Interviewer: We start with a nanobody against a bacterial nucleoside phosphorylase domain-containing protein.

The target: MKPNILACFAVEEEAKPFRKIARDYSAIQILVTGIGRNNARKATLRAIEQTSPETVFTCGFAGGLNPAHSSGKVLYACDESFPYHDSLAKAGAISASFYCAERVLITADEKETARDTTQADAVEMESGAIWEVCRESSIPCCTLRVVSDAANETLPLDFNRTLSSDHTINHAALAKELLKNPRRIPELIRFRRQISGCAEQLATVLARTVLPQIQSKP

The starting nanobody: QVQLQESGGGLVQAGGSLRLSCAASGTDIRFNEMGWYRQAPGKEREFVATISSSGSTDYADSVKGRFTISRDNAKNTVYLQMNSLKPEDTAVYYCAVVGSFITRRGRLLDYWGQGTQVTVSS

Here is the predicted structure of the unmutated complex.
């Protein structure tokens, strides 16, 4: 069965709100790839080989680099020929550029440097690999990501220190970081609530973009 | 403006060694996956090796055990140590910043150097 849409997310937290919507639509396949370039490439290539989707969205969170884009803004990049291109702005997404980094940028200073160097509007870790796979497979691709942390925000933890070398969560390292910085626990709770709202906003915009052109299934 | 400048290529006898260097400017390699690719005459460009920002490496099967990619973040430079060279390794070798930018209009940009010629004589 050939889906109209393969929607890729790095982690279930990003995907969860949209998964609830997508259950009613066999035209939509959701893929949780894992964090980072290697996981995204392997998972996306496998999915494309199995189902040959008509289009691919790379979705999830992004760090803001352009100060104009506050937390909760949904940003996109795709070619004008992308089948859902004209629906994106109507759904509330903003045209933007993306820097594809190999790590999470934590501090406002790191983000300012990345903005100055690249002129990108946002930063994330998976789209570069997914775009490469799509280019190799001749499948149209769109990045659609929500700003989880604005350009002036410093994240409550160095999340890079909580990941294993294969970009899976190292629970011992996470516990160690929390024990070292107990004052950051309230900040982490607020940040978790913030990104949960961002994931809901992303799901709303993605649904508005794609659902008018596809049919629910029995 | 991102610039990648390769050096260290040349002519070497089979079984010999070369070390390629890639000096980067206009980008900070600490935040990027860096790679080496090669293109022999009349062939498509092929993957040789990559090194992630964390130092994790990956290699093409044809070079595993013979080639080593490394980075020196203080010098903003990436290296490819090539040992036990074979005539089949003859190619132009390119340094790259892998898949680092997506434009508003949906173009994925890799940044490539000018390349350095490696010729392995039999």
């Amino acid at each position: 069965m050939k889906p109209n849409i393969l929607a890729c997310f790095a982690v279930e937290e990003e995907a969860k709100p949209f998964r609830k919507i997508a259950r009613d639509y066999s035209a939509i396949q959701i893929l949780v790839t894992g964090i980072g370039r290697n996981n995204a490439r392997k998972a996306t290539l496998r999915a494309i080989e199995q189902t040959s989707p008509e289009t691919v969205f790379t979705c999830g969170f992004a760090g803001g680099l352009n100060p104009a884009h506050s937390s909760g803004k949904v940003l996109y990049a795709c070619d004008e020929s992308f089948p859902y291109h004209d629906s994106l702005a109507k759904a509330g997404a903003i045209s933007a550029s993306f820097y594809c980094a190999e790590r999470v940028l934590i501090t406002a200073d790191e983000k300012e440097t990345a903005r100055d160097t690249t002129q990108a509007d946002a930063v994330e870790m998976e789209s570069g690999a997914i775009w490469e796979v799509c280019r190799e497979s001749s499948i149209p691709c769109c990045t659609l990501r929500v700003v989880s942390d604005a350009a002036n925000e410093t994240l409550p933890l160095d999340f890079n220190r909580t990941l294993s070398s294969d970009h899976t969560i190292n629970h011992a390292a996470l516990a160690k970081e929390l024990l070292k910085n107990p004052r950051r626990i309230p900040e982490l709770i607020r940040f978790r609530r913030q990104i949960s709202g961002c994931a809901e906003q992303l799901a709303t915009v993605l649904a508005r973009t794609v659902l008018p052109q596809i049919q629910s299934k029995p | 403006q991102v610039q990648l400048q390769e050096s260290g290529g040349g002519l070497v006898q089979a079984g010999g060694s070369l070390r390629l260097s890639c000096a980067a400017s206009g980008t900070d390699i600490r935040f990027n996956e860096m790679g080496w690719y090669r293109q022999a005459p009349g062939k498509e460009r092929e993957f040789v090796a990559t090194i992630s920002s964390s130092g994790s490496t990956d290699y093409a099967d044809s070079v595993k055990g013979r080639f080593t990619i490394s980075r020196d973040n203080a010098k903003n430079t990436v290296y490819l140590q090539m040992n036990s060279l074979k005539p089949e390794d003859t190619a132009v070798y390119y340094c790259a910043v892998v898949g680092s930018f997506i434009t508003r209009r949906g173009r994925l940009l890799d940044y490539w150097g000018q390349g350095t010629q490696v010729t392995v004589s039999s």

How does it sit?

Designer: Structures and changes in binding are all predictions here, not measurements. Numbering runs sequentially along each chain. The binder's CDR3 lies along a target strand, with Ser100 and Ile102 pairing backbone to backbone with the target's Cys100 and Phe98. Binder Ile102 and Leu108 rest against target Trp131, while CDR1 meets the target's Tyr99, Glu102 and Arg103. This design is our first template, and any variant that improves on the template replaces it.

Interviewer: What does Asp28Ile do in CDR1?

Designer: Asp28 has no lasting contact with the target. The variant scores far above the template and takes its place. Ile28 makes no lasting contact either, but binder Phe31 now reaches target Leu105 and Glu110, and binder Asn32 settles against target Tyr99. Binder Glu33 loses a salt bridge to target Arg37. The benefit may be indirect, through a repositioned CDR1.

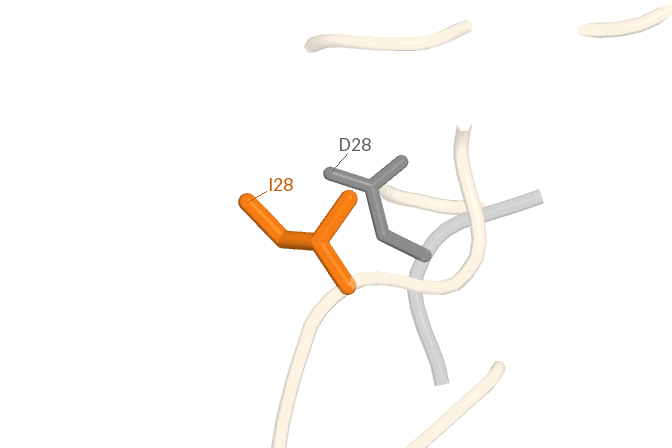
Asp28Ile, with no target residue near enough to draw; close-ups show the old side chain in gray, the new one in orange and target residues in blue. Throughout, dashed lines are the polar contacts of just the one model drawn; the text goes by what most predictions agree on, which may be fewer bonds.

Interviewer: And Gly106Asn in CDR3?

Designer: Gly106 only grazes the target's Cys78, Asp79 and Trp131. With asparagine, the design scores far below the template. Asn106 presses against those residues and hydrogen-bonds to the backbone of target Cys141, while binder Phe101 shifts from target Ser97 and Ala120 to Tyr99. Despite the added contacts, the loop may need glycine's small size or flexibility.

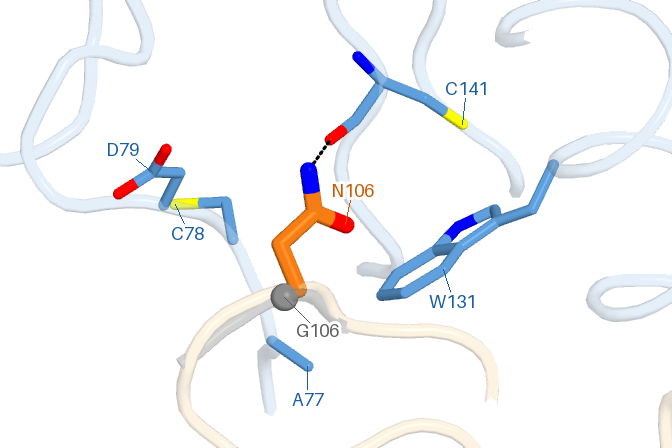
Gly106Asn with target Cys78, Asp79, Trp131 and Cys141.

Interviewer: What about Asn32His?

Designer: This CDR1 asparagine lies against target Tyr99 and hydrogen-bonds to it and to the backbone of target Cys100. Histidine scores far below it. The Cys100 bond survives, but both interactions with Tyr99 disappear, suggesting that the ring cannot stand in for the compact amide.

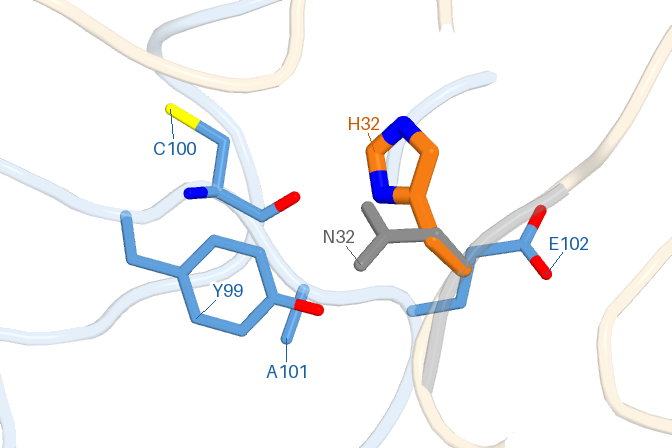
Asn32His with target Tyr99, Cys100, Ala101 and Glu102.

Interviewer: How does Arg30Pro fare, in the same loop?

Designer: Arg30 has no steady partner in this template. The variant scores below it. Pro30 finds no partner either, binder Phe31 loses target Glu110, and binder Gly99 loses its backbone hydrogen bond to target Arg37. Proline may constrain CDR1 in a less suitable shape.

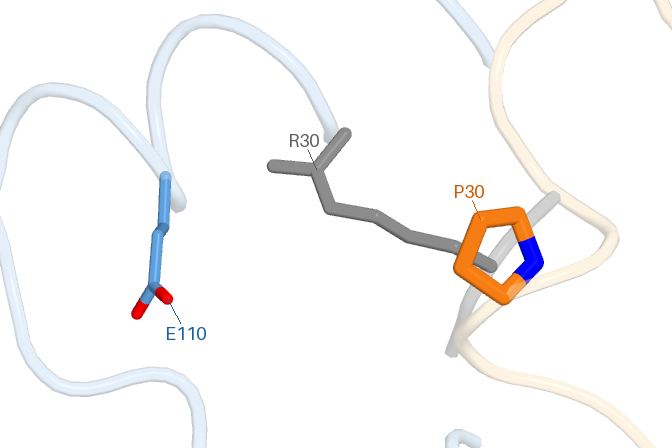
Arg30Pro with target Glu110.

Interviewer: What happens with Phe101Pro in CDR3?

Designer: Phe101 rests on the target's Ser97 and Ala120. The substitution scores far below the template. Pro101 merely brushes target Phe98 and Tyr99, and the bonds from binder Ser100 to target Cys100 and binder Gly99 to target Arg37 vanish. Proline removes the aromatic surface and probably distorts the strand pairing too.

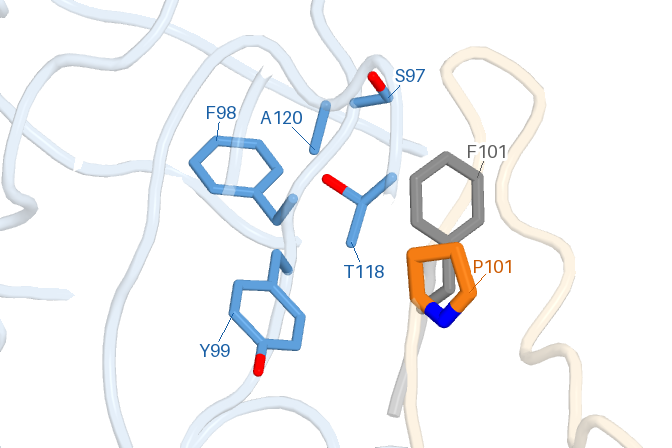
Phe101Pro with target Ser97, Phe98, Tyr99 and Ala120.

Interviewer: And Glu33Asp + Ser100Thr together?

Designer: Glu33, in CDR1, makes a backbone hydrogen bond to target Glu102 despite their like charges, and Ser100 pairs with target Cys100. The combination scores far below the template. Thr100 keeps the pairing, but Asp33 loses Glu102 and only skims target Arg37. Binder Ser53 also loses its hydrogen bonds to Glu102. That points toward the shorter acid, though neither substitution is isolated.

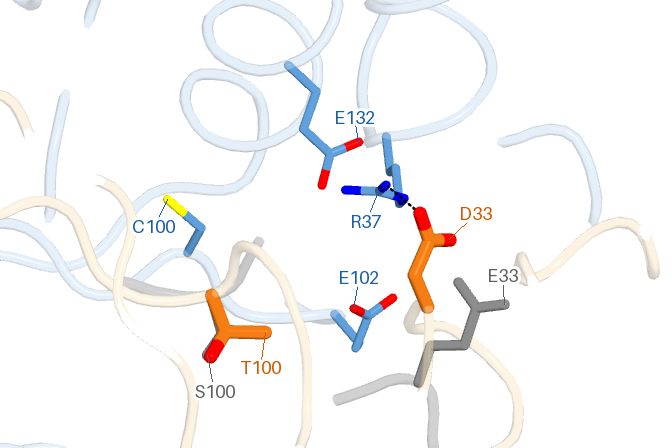
Glu33Asp + Ser100Thr with target Arg37, Cys100, Glu102 and Glu132.

Interviewer: What does Leu109Arg do?

Designer: Leu109, in CDR3, makes no sustained contact with the target. Arginine scores above it, so this variant becomes the template, with Ile28 retained. Arg109 has no sustained contact either, and the contacts leave the gain unexplained.

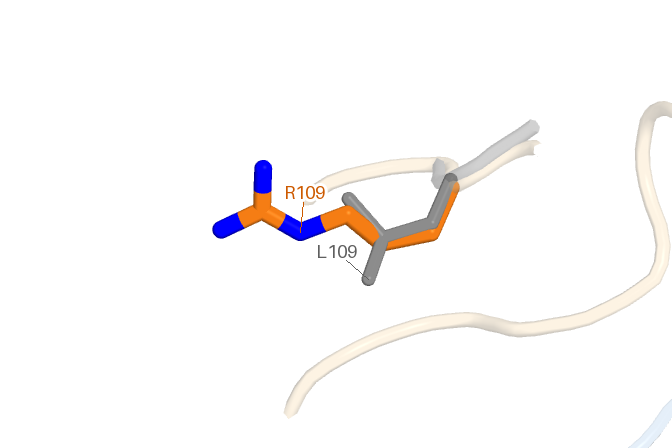
Leu109Arg, with no target residue near enough to draw.

Interviewer: And next door, Leu108Phe?

Designer: Leu108 sits against Trp131 and Glu132 on a target helix. The variant scores about level with the template, so leucine stays. Phe108 also reaches target Gly128 and Arg135, while binder Phe101 trades target Ser97 and Ala120 for Tyr99 and Thr118. The helix seems to accept either hydrophobic side chain without rewarding the larger one.

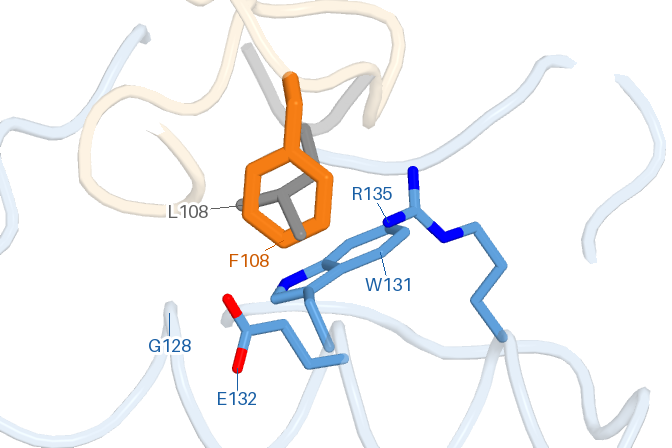
Leu108Phe with target Gly128, Trp131, Glu132 and Arg135.

Interviewer: What about Gly26Ser in CDR1?

Designer: Gly26 makes glancing contact with target Thr117. The two designs score about the same, and glycine is kept. Ser26 touches and hydrogen-bonds to Thr117, but binder Val2 loses its backbone bond to that residue. One bond may simply offset the other.

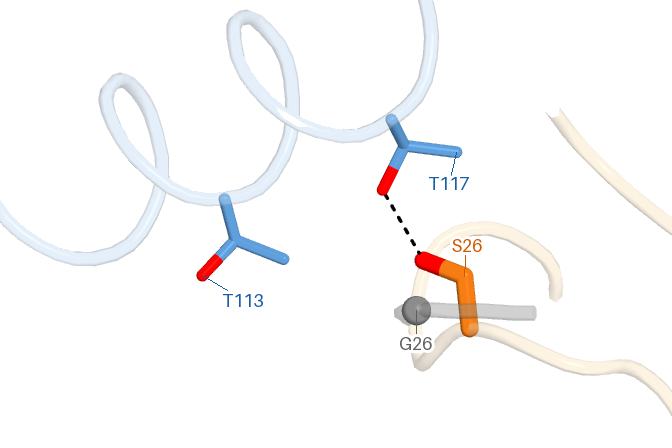
Gly26Ser with target Thr113 and Thr117.

Interviewer: How does Thr27Ala + Gly106Trp compare?

Designer: Thr27, in CDR1, leans on target Thr113, and Gly106 lightly meets target Ala77, Cys78, Asp79 and Trp131. Together they score far below the template. Ala27 hardly reaches Thr113. Trp106 lies against Cys78, Asp79 and Trp131, and binder Arg105 loses its backbone bond to Asp79. Crowding at 106 would fit the asparagine result, although the alanine may contribute.

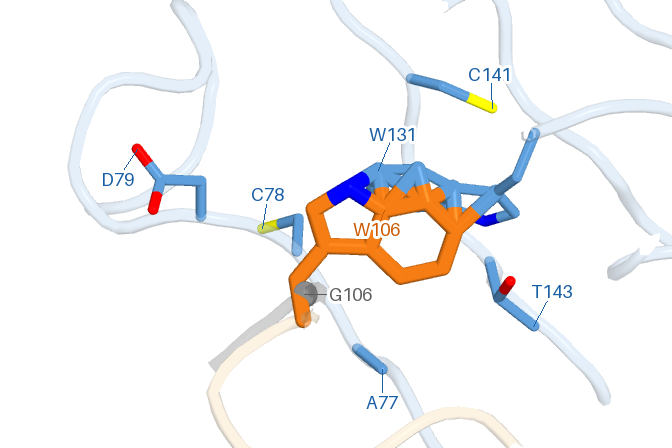
Gly106Trp with target Ala77, Cys78, Asp79 and Trp131.

Interviewer: And Ser100Thr + Arg104Lys, both in CDR3?

Designer: Ser100 pairs with target Cys100. Arg104 lies along target Ser95, Ala96 and Ser97, with a hydrogen bond to the Ser95 backbone and a salt bridge to target Asp121. This variant scores on a par with the template, which stays. Thr100 preserves the pairing, and Lys104 keeps the packing without either polar link, so those links may be dispensable. Threonine's apparent tolerance also casts more suspicion on the earlier Glu33Asp.

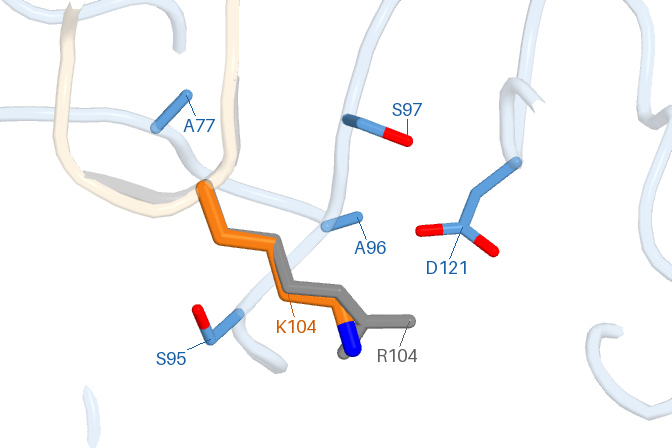
Arg104Lys with target Ser95, Ala96, Ser97 and Asp121.

Interviewer: What does Asn32Arg do?

Designer: Asn32 still has its hydrogen bonds to target Tyr99 and the Cys100 backbone. Arginine scores far below the template. It keeps the Cys100 bond and lies against target Tyr99 and Ala101, but loses the Tyr99 hydrogen bond, as histidine does. Its positive charge near target Arg37 probably adds a penalty.

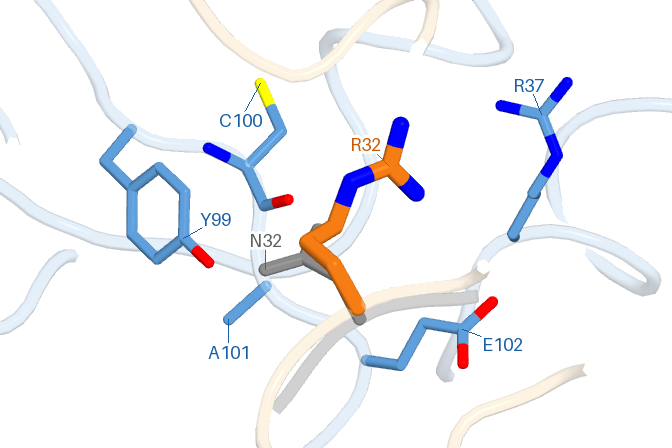
Asn32Arg with target Arg37, Tyr99, Cys100 and Ala101.

Interviewer: How about Phe31Glu + Ser100Ala?

Designer: Phe31 contacts target Arg103, Leu105 and Glu110 and pairs its backbone with target Glu102, while Ser100 pairs with target Cys100. The variant scores above the template and replaces it. Both backbone pairings persist. Glu31 gives up Glu110, keeps Arg103 and Leu105, and touches and hydrogen-bonds to target Tyr99. Binder Ile28 gains target Thr117, Phe101 moves to target Tyr99 and Thr118, and Asn32 loses its Cys100 bond. An acid may suit the neighborhood of Tyr99 and Arg103, but neither substitution can take the credit alone.

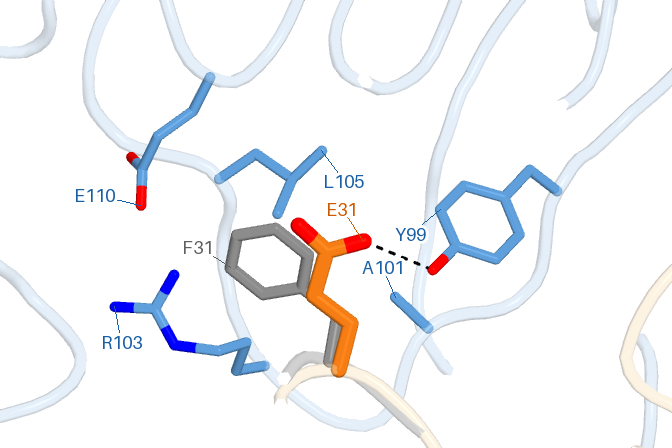
Phe31Glu with target Tyr99, Arg103, Leu105 and Glu110.

Interviewer: And Asn32Lys on that template?

Designer: Here Asn32 touches and hydrogen-bonds to target Tyr99. Lysine scores below it. Lys32 contacts Tyr99 and target Ala101 and bonds to the target's Cys100 backbone, but brings positive charge near target Arg37. Binder Arg30 also loses the salt bridge to target Glu110 that it has in this template. Every replacement tried at 32 forfeits the Tyr99 hydrogen bond, the likeliest shared cause.

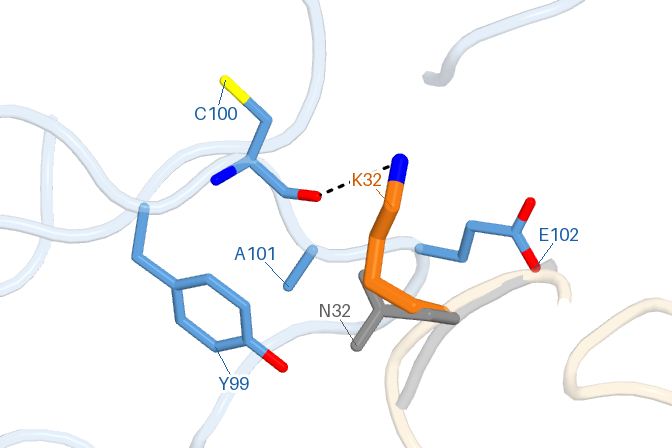
Asn32Lys with target Tyr99, Cys100, Ala101 and Glu102.

Interviewer: What about Ser52Asn in CDR2?

Designer: Ser52 just brushes target Glu102. The variant scores much like the template, so serine remains. Asn52 is equally peripheral, which probably explains the lack of change.

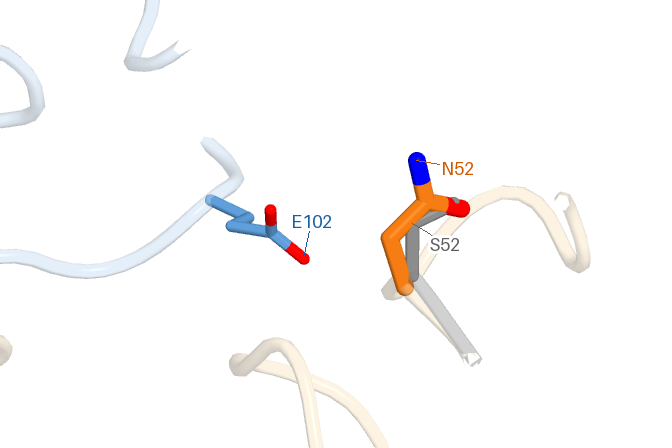
Ser52Asn with target Glu102.

Interviewer: Which design comes out best overall?

Designer: The one carrying Asp28Ile + Phe31Glu + Ser100Ala + Leu109Arg. It scores far above the start, and its interface is predicted with confidence.

Its sequence: QVQLQESGGGLVQAGGSLRLSCAASGTIIRENEMGWYRQAPGKEREFVATISSSGSTDYADSVKGRFTISRDNAKNTVYLQMNSLKPEDTAVYYCAVVGAFITRRGRLRDYWGQGTQVTVSS

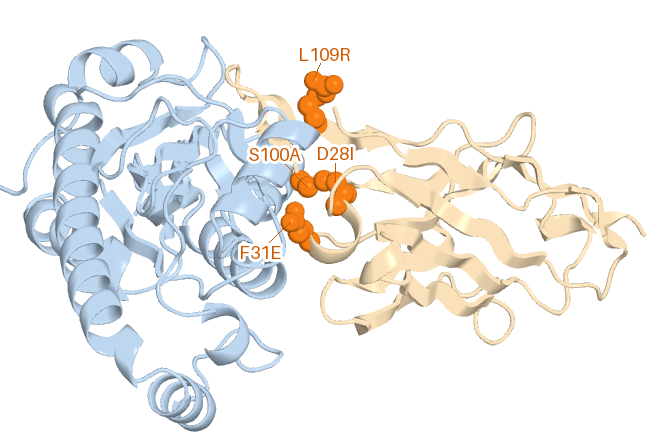
The final complex, with the target in pale blue, the binder in pale orange and side chains that differ from the start as orange spheres.

Interviewer: So what does this target want from a binder?

Designer: The predictions favor a CDR3 whose backbone pairs with the target's Cys100, Phe98 and Asp79, through binder positions 100, 102 and 105. A small side chain serves at 100, phenylalanine at 101 and glycine at 106. Hydrophobic residues at 102 and 108 cover target Trp131, and a long basic side chain at 104 lies along target Ser95 to Ser97. Arginine is favored over leucine at 109, for unclear reasons.

In CDR1, they favor isoleucine at 28, asparagine at 32 and, at least alongside Ala100, glutamate at 31, all gathered around target Tyr99. Binder Glu33 and Ser53 hold target Glu102, and the binder's N-terminus lies against target Thr117.

They disfavor proline at binder positions 30 and 101, bulk at 106, larger or positive side chains at 32, and probably a shorter acid at 33. Extra contacts alone do not bring stronger predicted binding, and preserving the backbone pairing and the Asn32 bond to target Tyr99 appears to matter more.